Fitting a helical minibinder to a Halobacteriales RNA-binding protein

An acid-rich protein surface is awkward to grip. Its carboxylates are comfortable in water, so a binder must repay the cost of displacing that water while fitting the nonpolar groups between them. That was the problem at this site, built mostly from strands and loops, on an RNA-binding protein from Halobacteriales.

Target sequence: MSDDDAREGRFLVTHADEESAVLKDVDRGQVHTLADNPGVEAGDILEGAVEPEPPMEVTYALVEVETRRHPTVEESPEPPTAQEREVAADQPEGEVTRTERAGTGELHVLTVPEGETEAAVADVLEDEATLARAARLGIERVEVRSEPGVVSVRYLP

Starting 88-residue binder: MRRRRSLEERARALRRIGRKTLMGILGSNPRRRRLIERFLEVYREMGDPERAMRDFHEILQLADRAKDEGDEAALERELERYIRRRRR

Predicted complex (target, then binder):
Amino acid sequence: MSDDDAREGRFLVTHADEESAVLKDVDRGQVHTLADNPGVEAGDILEGAVEPEPPMEVTYALVEVETRRHPTVEESPEPPTAQEREVAADQPEGEVTRTERAGTGELHVLTVPEGETEAAVADVLEDEATLARAARLGIERVEVRSEPGVVSVRYLP
Amino acid sequence: MRRRRSLEERARALRRIGRKTLMGILGSNPRRRRLIERFLEVYREMGDPERAMRDFHEILQLADRAKDEGDEAALERELERYIRRRRR
Repeated sequence: MSDDDAREGRFLVTHADEESAVLKDVDRGQVHTLADNPGVEAGDILEGAVEPEPPMEVTYALVEVETRRHPTVEESPEPPTAQEREVAADQPEGEVTRTERAGTGELHVLTVPEGETEAAVADVLEDEATLARAARLGIERVEVRSEPGVVSVRYLP
Repeated sequence: MRRRRSLEERARALRRIGRKTLMGILGSNPRRRRLIERFLEVYREMGDPERAMRDFHEILQLADRAKDEGDEAALERELERYIRRRRR
């Protein structure tokens, strides 16, 4: 193996089966298809390196794994906090306010038409972008709370 | 670790994972599901696995960009264009 060809990065496994996988570099946006799955699963977040496979160099091998995490993304039965409701009341419908947490993580408050709340929650729970942000933030858990018109996405350590 | 697969084995693996990937992006709609299946059929029927893998790699990169930008119609158009060009 030549270290000159290795591409270090932070990767979200977006798809996997027993034989292959697809990794997305969450910082650069590049997609790396692994033609041989070394045991990763969709939803895994890997810090490591990939290397293009000769002669085609359109598939990659995962050649280093320094860390492997699998953050959870789950809906909570709890409503948004009072503070999150205050943020929602002060923002136009259709907007997102993002707040950094002391230490690690973020809180996102989304305002949507009341009839669209369940669809918005489903979108957050299923959206690859949620896991990609969790990867960039280095957090272990995403909690989604809602009430009519308000969705709180909580990126938590 | 298993030895690296032949080029044809890799092309088949790409087809399998690529189906899953494309269905994840476009597969909520029956018309789009049929489009994906037609594309995969054209891919499987190509007699040149190197060209097939290059084409698929390009489609997967486009799919990811289209998803990130919310432009699923662009991906649809490229799949349709690919099918049309390969069947001439």

The binder approached mainly through its first and third helices. Each round tried one swap on the best design so far, the incumbent. All structures and binding changes here came from a model's predictions, and none was measured.

Round 1. Predicted engagement of the target waned sharply with Q61E. Gln61, in the binder's third helix, had hydrogen-bonded to the backbone of target Val31. Glutamate has nearly the same shape but cannot donate a hydrogen bond, and it brings negative charge to an acidic target. Either change might explain why the variant had no reliable placement.

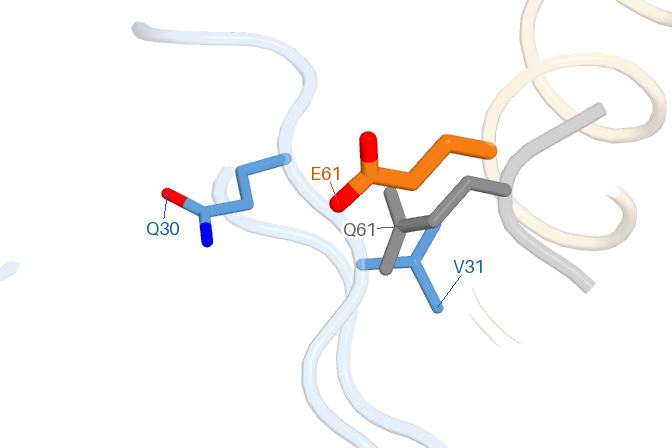
Q61E near target Gln30 and Val31, with the old side chain gray, the new one orange and target residues blue. Throughout, dashed lines are the polar contacts of just the one model drawn; some don't hold up in repeat predictions, and the text doesn't count them.

Round 2. For the I17F variant, we'd expect binding to be much weaker than the incumbent's. Ile17, in the binder's first helix, had nestled against target His15, Ala16, Ser20, Ala21 and Val22. With phenylalanine the complex could not be modelled confidently, suggesting that a broad, rigid ring did not fit this snug spot.

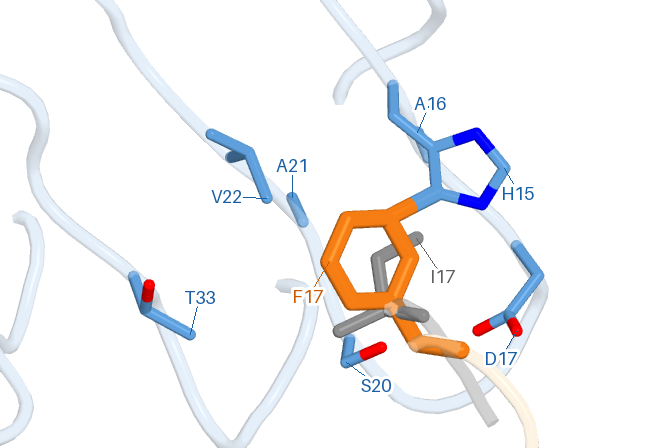
I17F among target His15, Ala16, Ser20, Ala21 and Val22.

Round 3. Relative to the incumbent, K67A made the predicted interaction far weaker. The binder's third-helix Lys67 had formed a salt bridge with target Glu128, and alanine left no dependable docking arrangement. Binder Asp64 and Asp68 also lay near Glu128, so the lysine may have been offsetting repulsion within an acidic cluster.

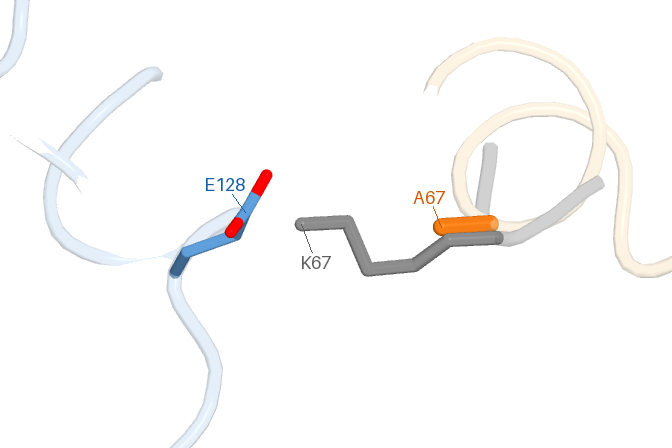
K67A beside target Glu128.

Round 4. Modelled engagement waned with E50F. The binder's Glu50, in the third helix, had rested against target Met56. Aromatic rings often pair well with methionine, yet this variant's position on the target was uncertain. Perhaps the ring was too bulky for the available space.

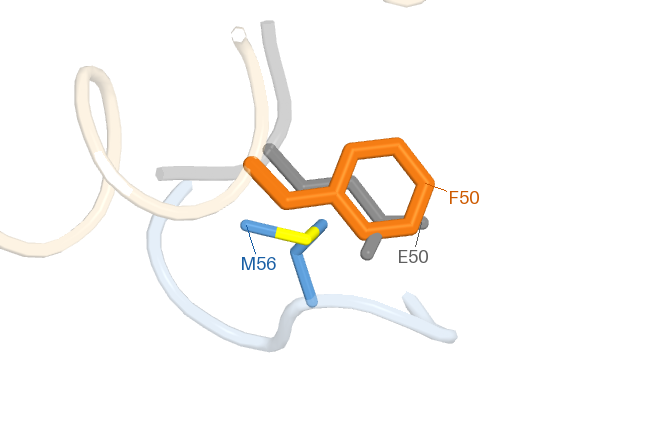
E50F beside target Met56.

Round 5. For R54L, we'd expect much weaker binding than the incumbent's. Binder Arg54, a helical turn beyond Glu50, had also leaned on target Met56, and no trustworthy complex emerged with leucine. Arginine's long, flexible stem can act as a nonpolar surface, so its reach may have mattered, as may its positive charge.

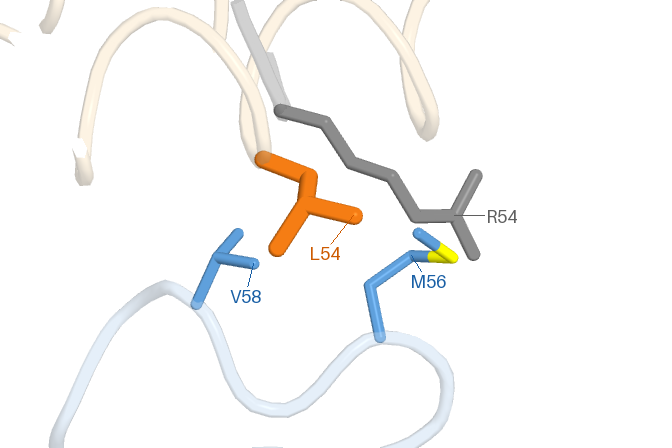
R54L near target Met56 and Val58.

Round 6. Relative to the incumbent, T21I made the predicted interaction stronger, and the swap was carried forward. At this first-helix position, both the binder's old threonine and its new isoleucine lay against target His15. Isoleucine keeps threonine's branch close to the backbone but replaces the hydroxyl with an ethyl group, which plausibly covered the histidine ring better.

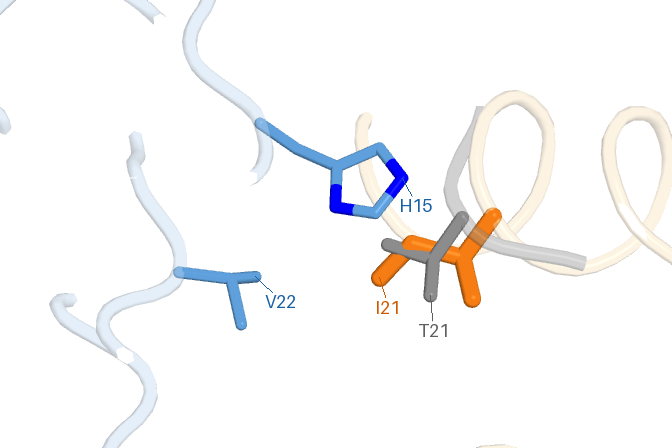
T21I near target His15 and Val22.

Round 7. Predicted engagement persisted essentially unchanged with R2K, so the incumbent stayed. Arg2, in the binder's N-terminal loop, had no lasting contact with the target, whereas lysine formed a salt bridge with target Asp36. An ion pair on a mobile tail may earn little, because water competes for both charges.

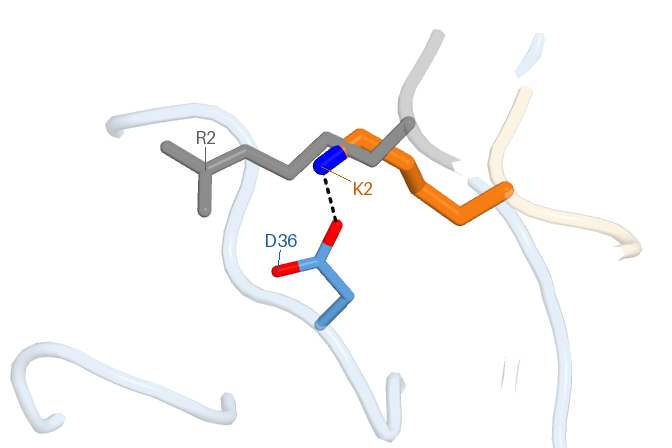
R2K near target Asp36, with the old binder laid onto the new pose.

Round 8. For R2L, we'd expect binding on par with the incumbent's. Leucine only grazed target Asp36, while binder Arg10 gained a hydrogen bond to the backbone of target Pro54. These small changes did not earn the swap a place, and the charge at binder position 2 appeared dispensable.

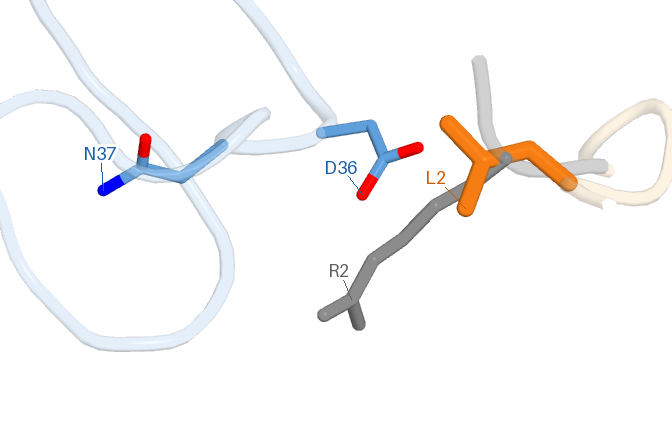
R2L near target Asp36 and Asn37.

Round 9. Relative to the incumbent, R2T made the modelled interaction neither stronger nor weaker, and it was set aside. Threonine, like arginine, found no steady partner on the target. With charged, nonpolar and small polar residues faring alike, this loop position probably contributed little.

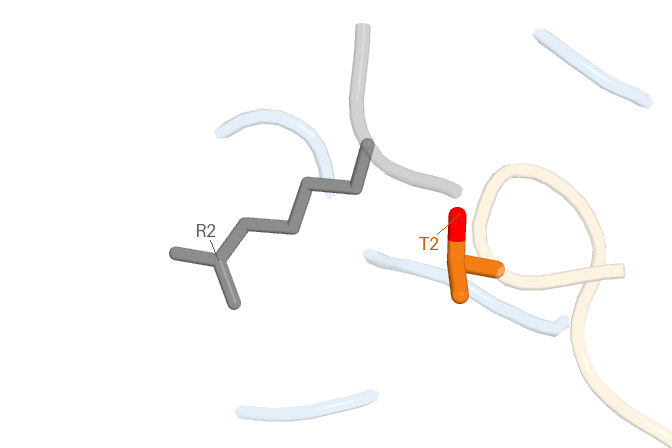
R2T, with the old binder laid onto the new pose and no target residue close enough to draw.

Round 10. Predicted engagement waned with I21L, so isoleucine stayed. Leucine still met target His15, but binder Arg5 lost its salt bridge with target Asp36. Leucine is isoleucine's isomer, branching one carbon farther out, so shape seemed to matter alongside hydrophobicity. A different fit may have shifted the binder enough to disturb that distant pair.

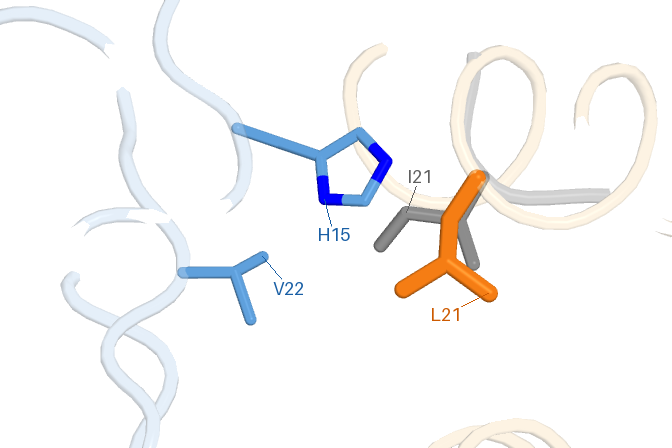
I21L near target His15 and Val22.

Round 11. For K20A, we'd expect binding to be far weaker than the incumbent's. Lys20, in the binder's first helix, had hydrogen-bonded to the backbone of target Ala16. Alanine has neither the reach nor the amino group for this, and the variant's docking was unresolved. The lysine probably helped anchor the helix to that strand.

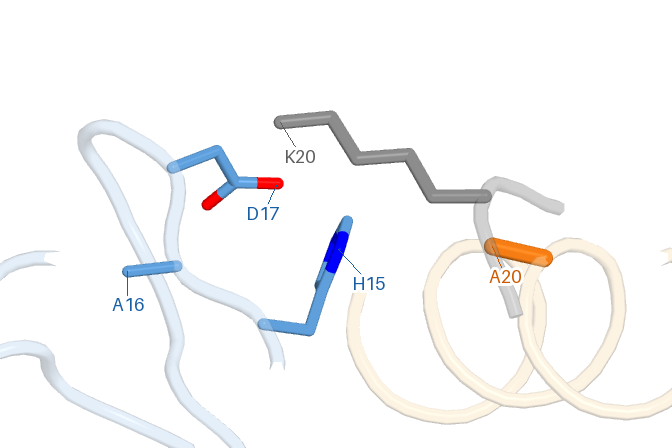
K20A near target His15, Ala16 and Asp17.

Round 12. Relative to the incumbent, Q61K made the predicted interaction weaker. By now binder Gln61 only brushed target Gln30, and lysine held no steady contact. Elsewhere, binder Leu14 came away from target Thr59, and binder His57 lost a hydrogen bond to the backbone of target Val58. Since glutamate had also fared badly, a neutral side chain seemed preferable here, though so faint a contact did not explain why.

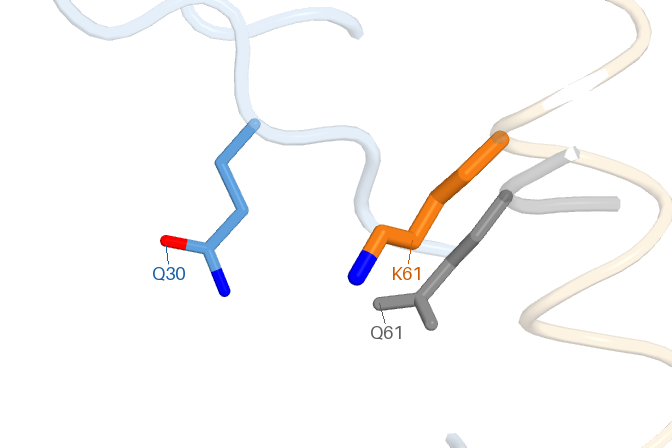
Q61K beside target Gln30.

Round 13. Modelled engagement held about level with R4K, and the incumbent was retained. Arg4, in the binder's N-terminal loop, had no consistent partner, and lysine merely skimmed target Glu53 and Pro54. Exchanging one flexible cation for another at the fringe apparently altered little.

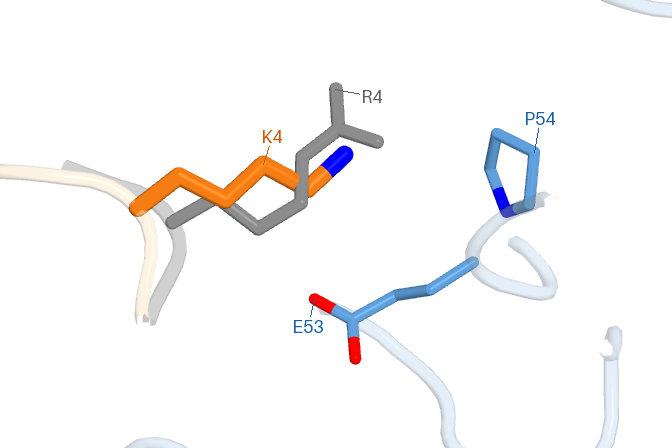
R4K near target Glu53 and Pro54.

Round 14. For R10Y, we'd expect weaker binding than the incumbent's. The binder's first-helix Arg10 had lain against target Ala35 and formed a salt bridge with target Glu53. Tyrosine touched Glu53 and Thr59 but could not pair charges, and binder Ile17 slipped from target His15 and Ala21. Those losses apparently outweighed new contacts from binder Arg5 to target Ala35, Arg16 to Glu19, and Lys20 to Asp17, the last a salt bridge.

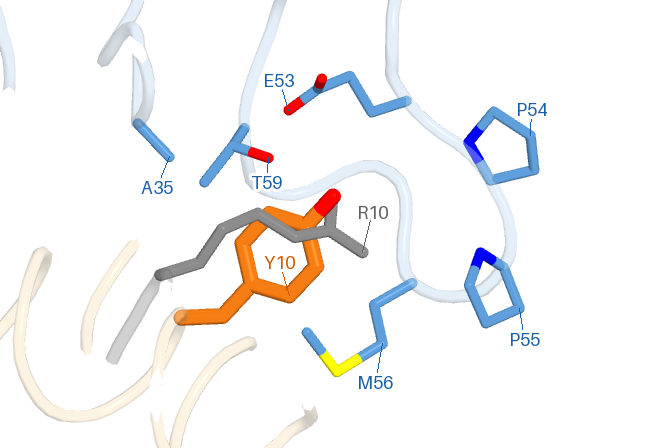
R10Y near target Ala35, Glu53 and Thr59.

Round 15. Relative to the incumbent, D64R made the predicted interaction far weaker. Binder Asp64, in the third helix, had sat against target Val31 and Lys24, forming a salt bridge with the lysine despite nearby Glu128. Arginine might have suited Glu128, but it yielded no credible complex. Placing a bulky cation beside Lys24 probably turned a useful attraction into repulsion.

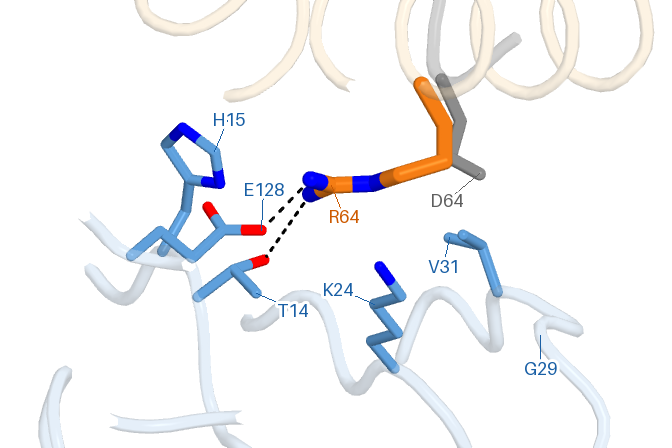
D64R near target Lys24, Val31 and Glu128.

Round 16. Predicted engagement intensified with L60I, which became the incumbent. The binder's third-helix Leu60 had just reached target Thr33, and isoleucine lightly touched both Thr33 and Val31. The clearer changes lay elsewhere: binder Phe56 settled on target Thr33, binder Ala13 met target Glu19, and binder Leu14 traded target Thr33 and Thr59 for Ala35. The altered branching may have worked indirectly, by reseating the helices.

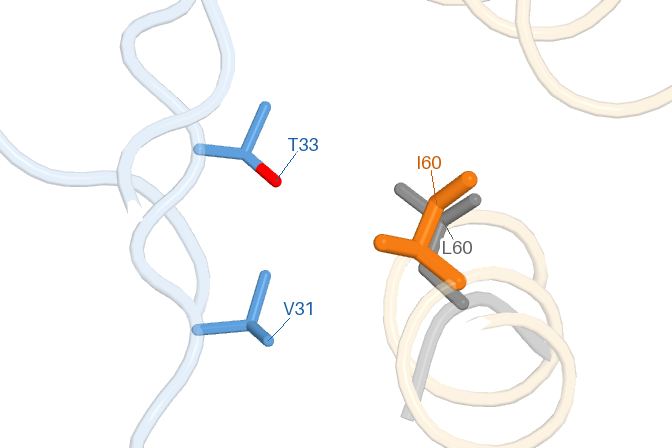
L60I near target Val31 and Thr33.

Round 17. For E50S, we'd expect binding comparable to the incumbent's, so glutamate remained. Serine at binder position 50 still contacted target Met56, suggesting that neither glutamate's charge nor its length was needed. This fitted the idea that phenylalanine's trouble had been its bulk.

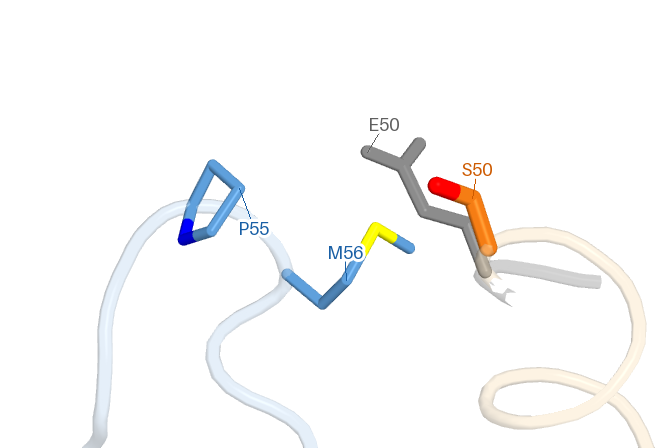
E50S near target Pro55 and Met56.

Round 18. Relative to the incumbent, M53H made the predicted interaction stronger, and it was kept. Met53, in the binder's third helix, had been resting on target Thr59. Histidine lay against target Met56 instead, and binder Leu7 gained contact there too. The compact ring may have offered the target's methionine a flat face while helping both helices close around it.

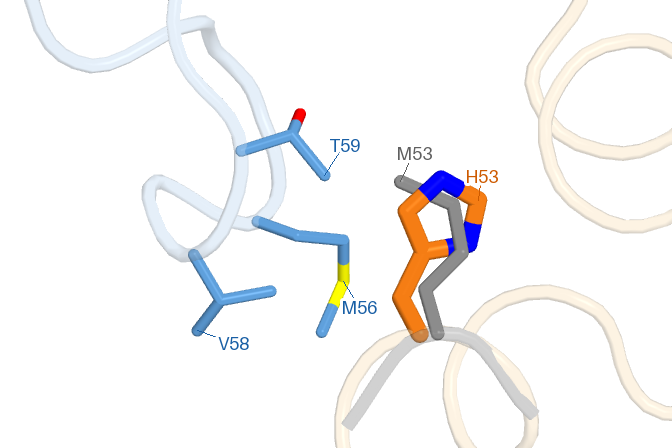
M53H near target Met56, Val58 and Thr59.

The best design overall combined T21I, L60I and M53H. Its interface was modelled with confidence, and it was predicted to bind far better than the starting design.

Final binder sequence: MRRRRSLEERARALRRIGRKILMGILGSNPRRRRLIERFLEVYREMGDPERAHRDFHEIIQLADRAKDEGDEAALERELERYIRRRRR

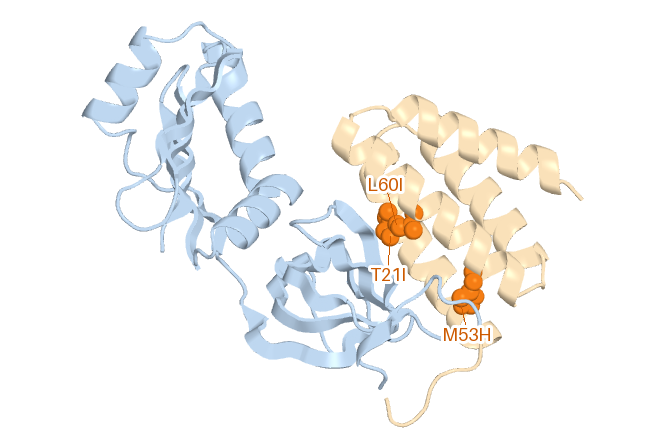
The final complex, with the target pale blue, the binder pale orange and side chains that differ from the start as orange spheres.

What did this target want? The predictions favored closely fitted packing. Binder Ile17 and Ile21 covered the area around target His15, where phenylalanine at 17 and leucine or threonine at 21 fared worse. Isoleucine was preferred at binder position 60, near target Thr33. Around target Met56, the favored binder residues were histidine at 53, arginine over leucine at 54, and glutamate or serine over phenylalanine at 50.

The predictions also favored polar groups matched to their immediate neighbors: binder Arg10 for target Glu53, Lys20 for the Ala16 backbone, Lys67 for Glu128, and Asp64 for Lys24, with neutral glutamine at binder position 61. Positions 2 and 4 in the binder's tail offered no evident gain. The changes to avoid were aromatic rings at binder positions 10, 17 and 50, trimming the contacting lysines, and adding positive charge simply because the target was acidic overall.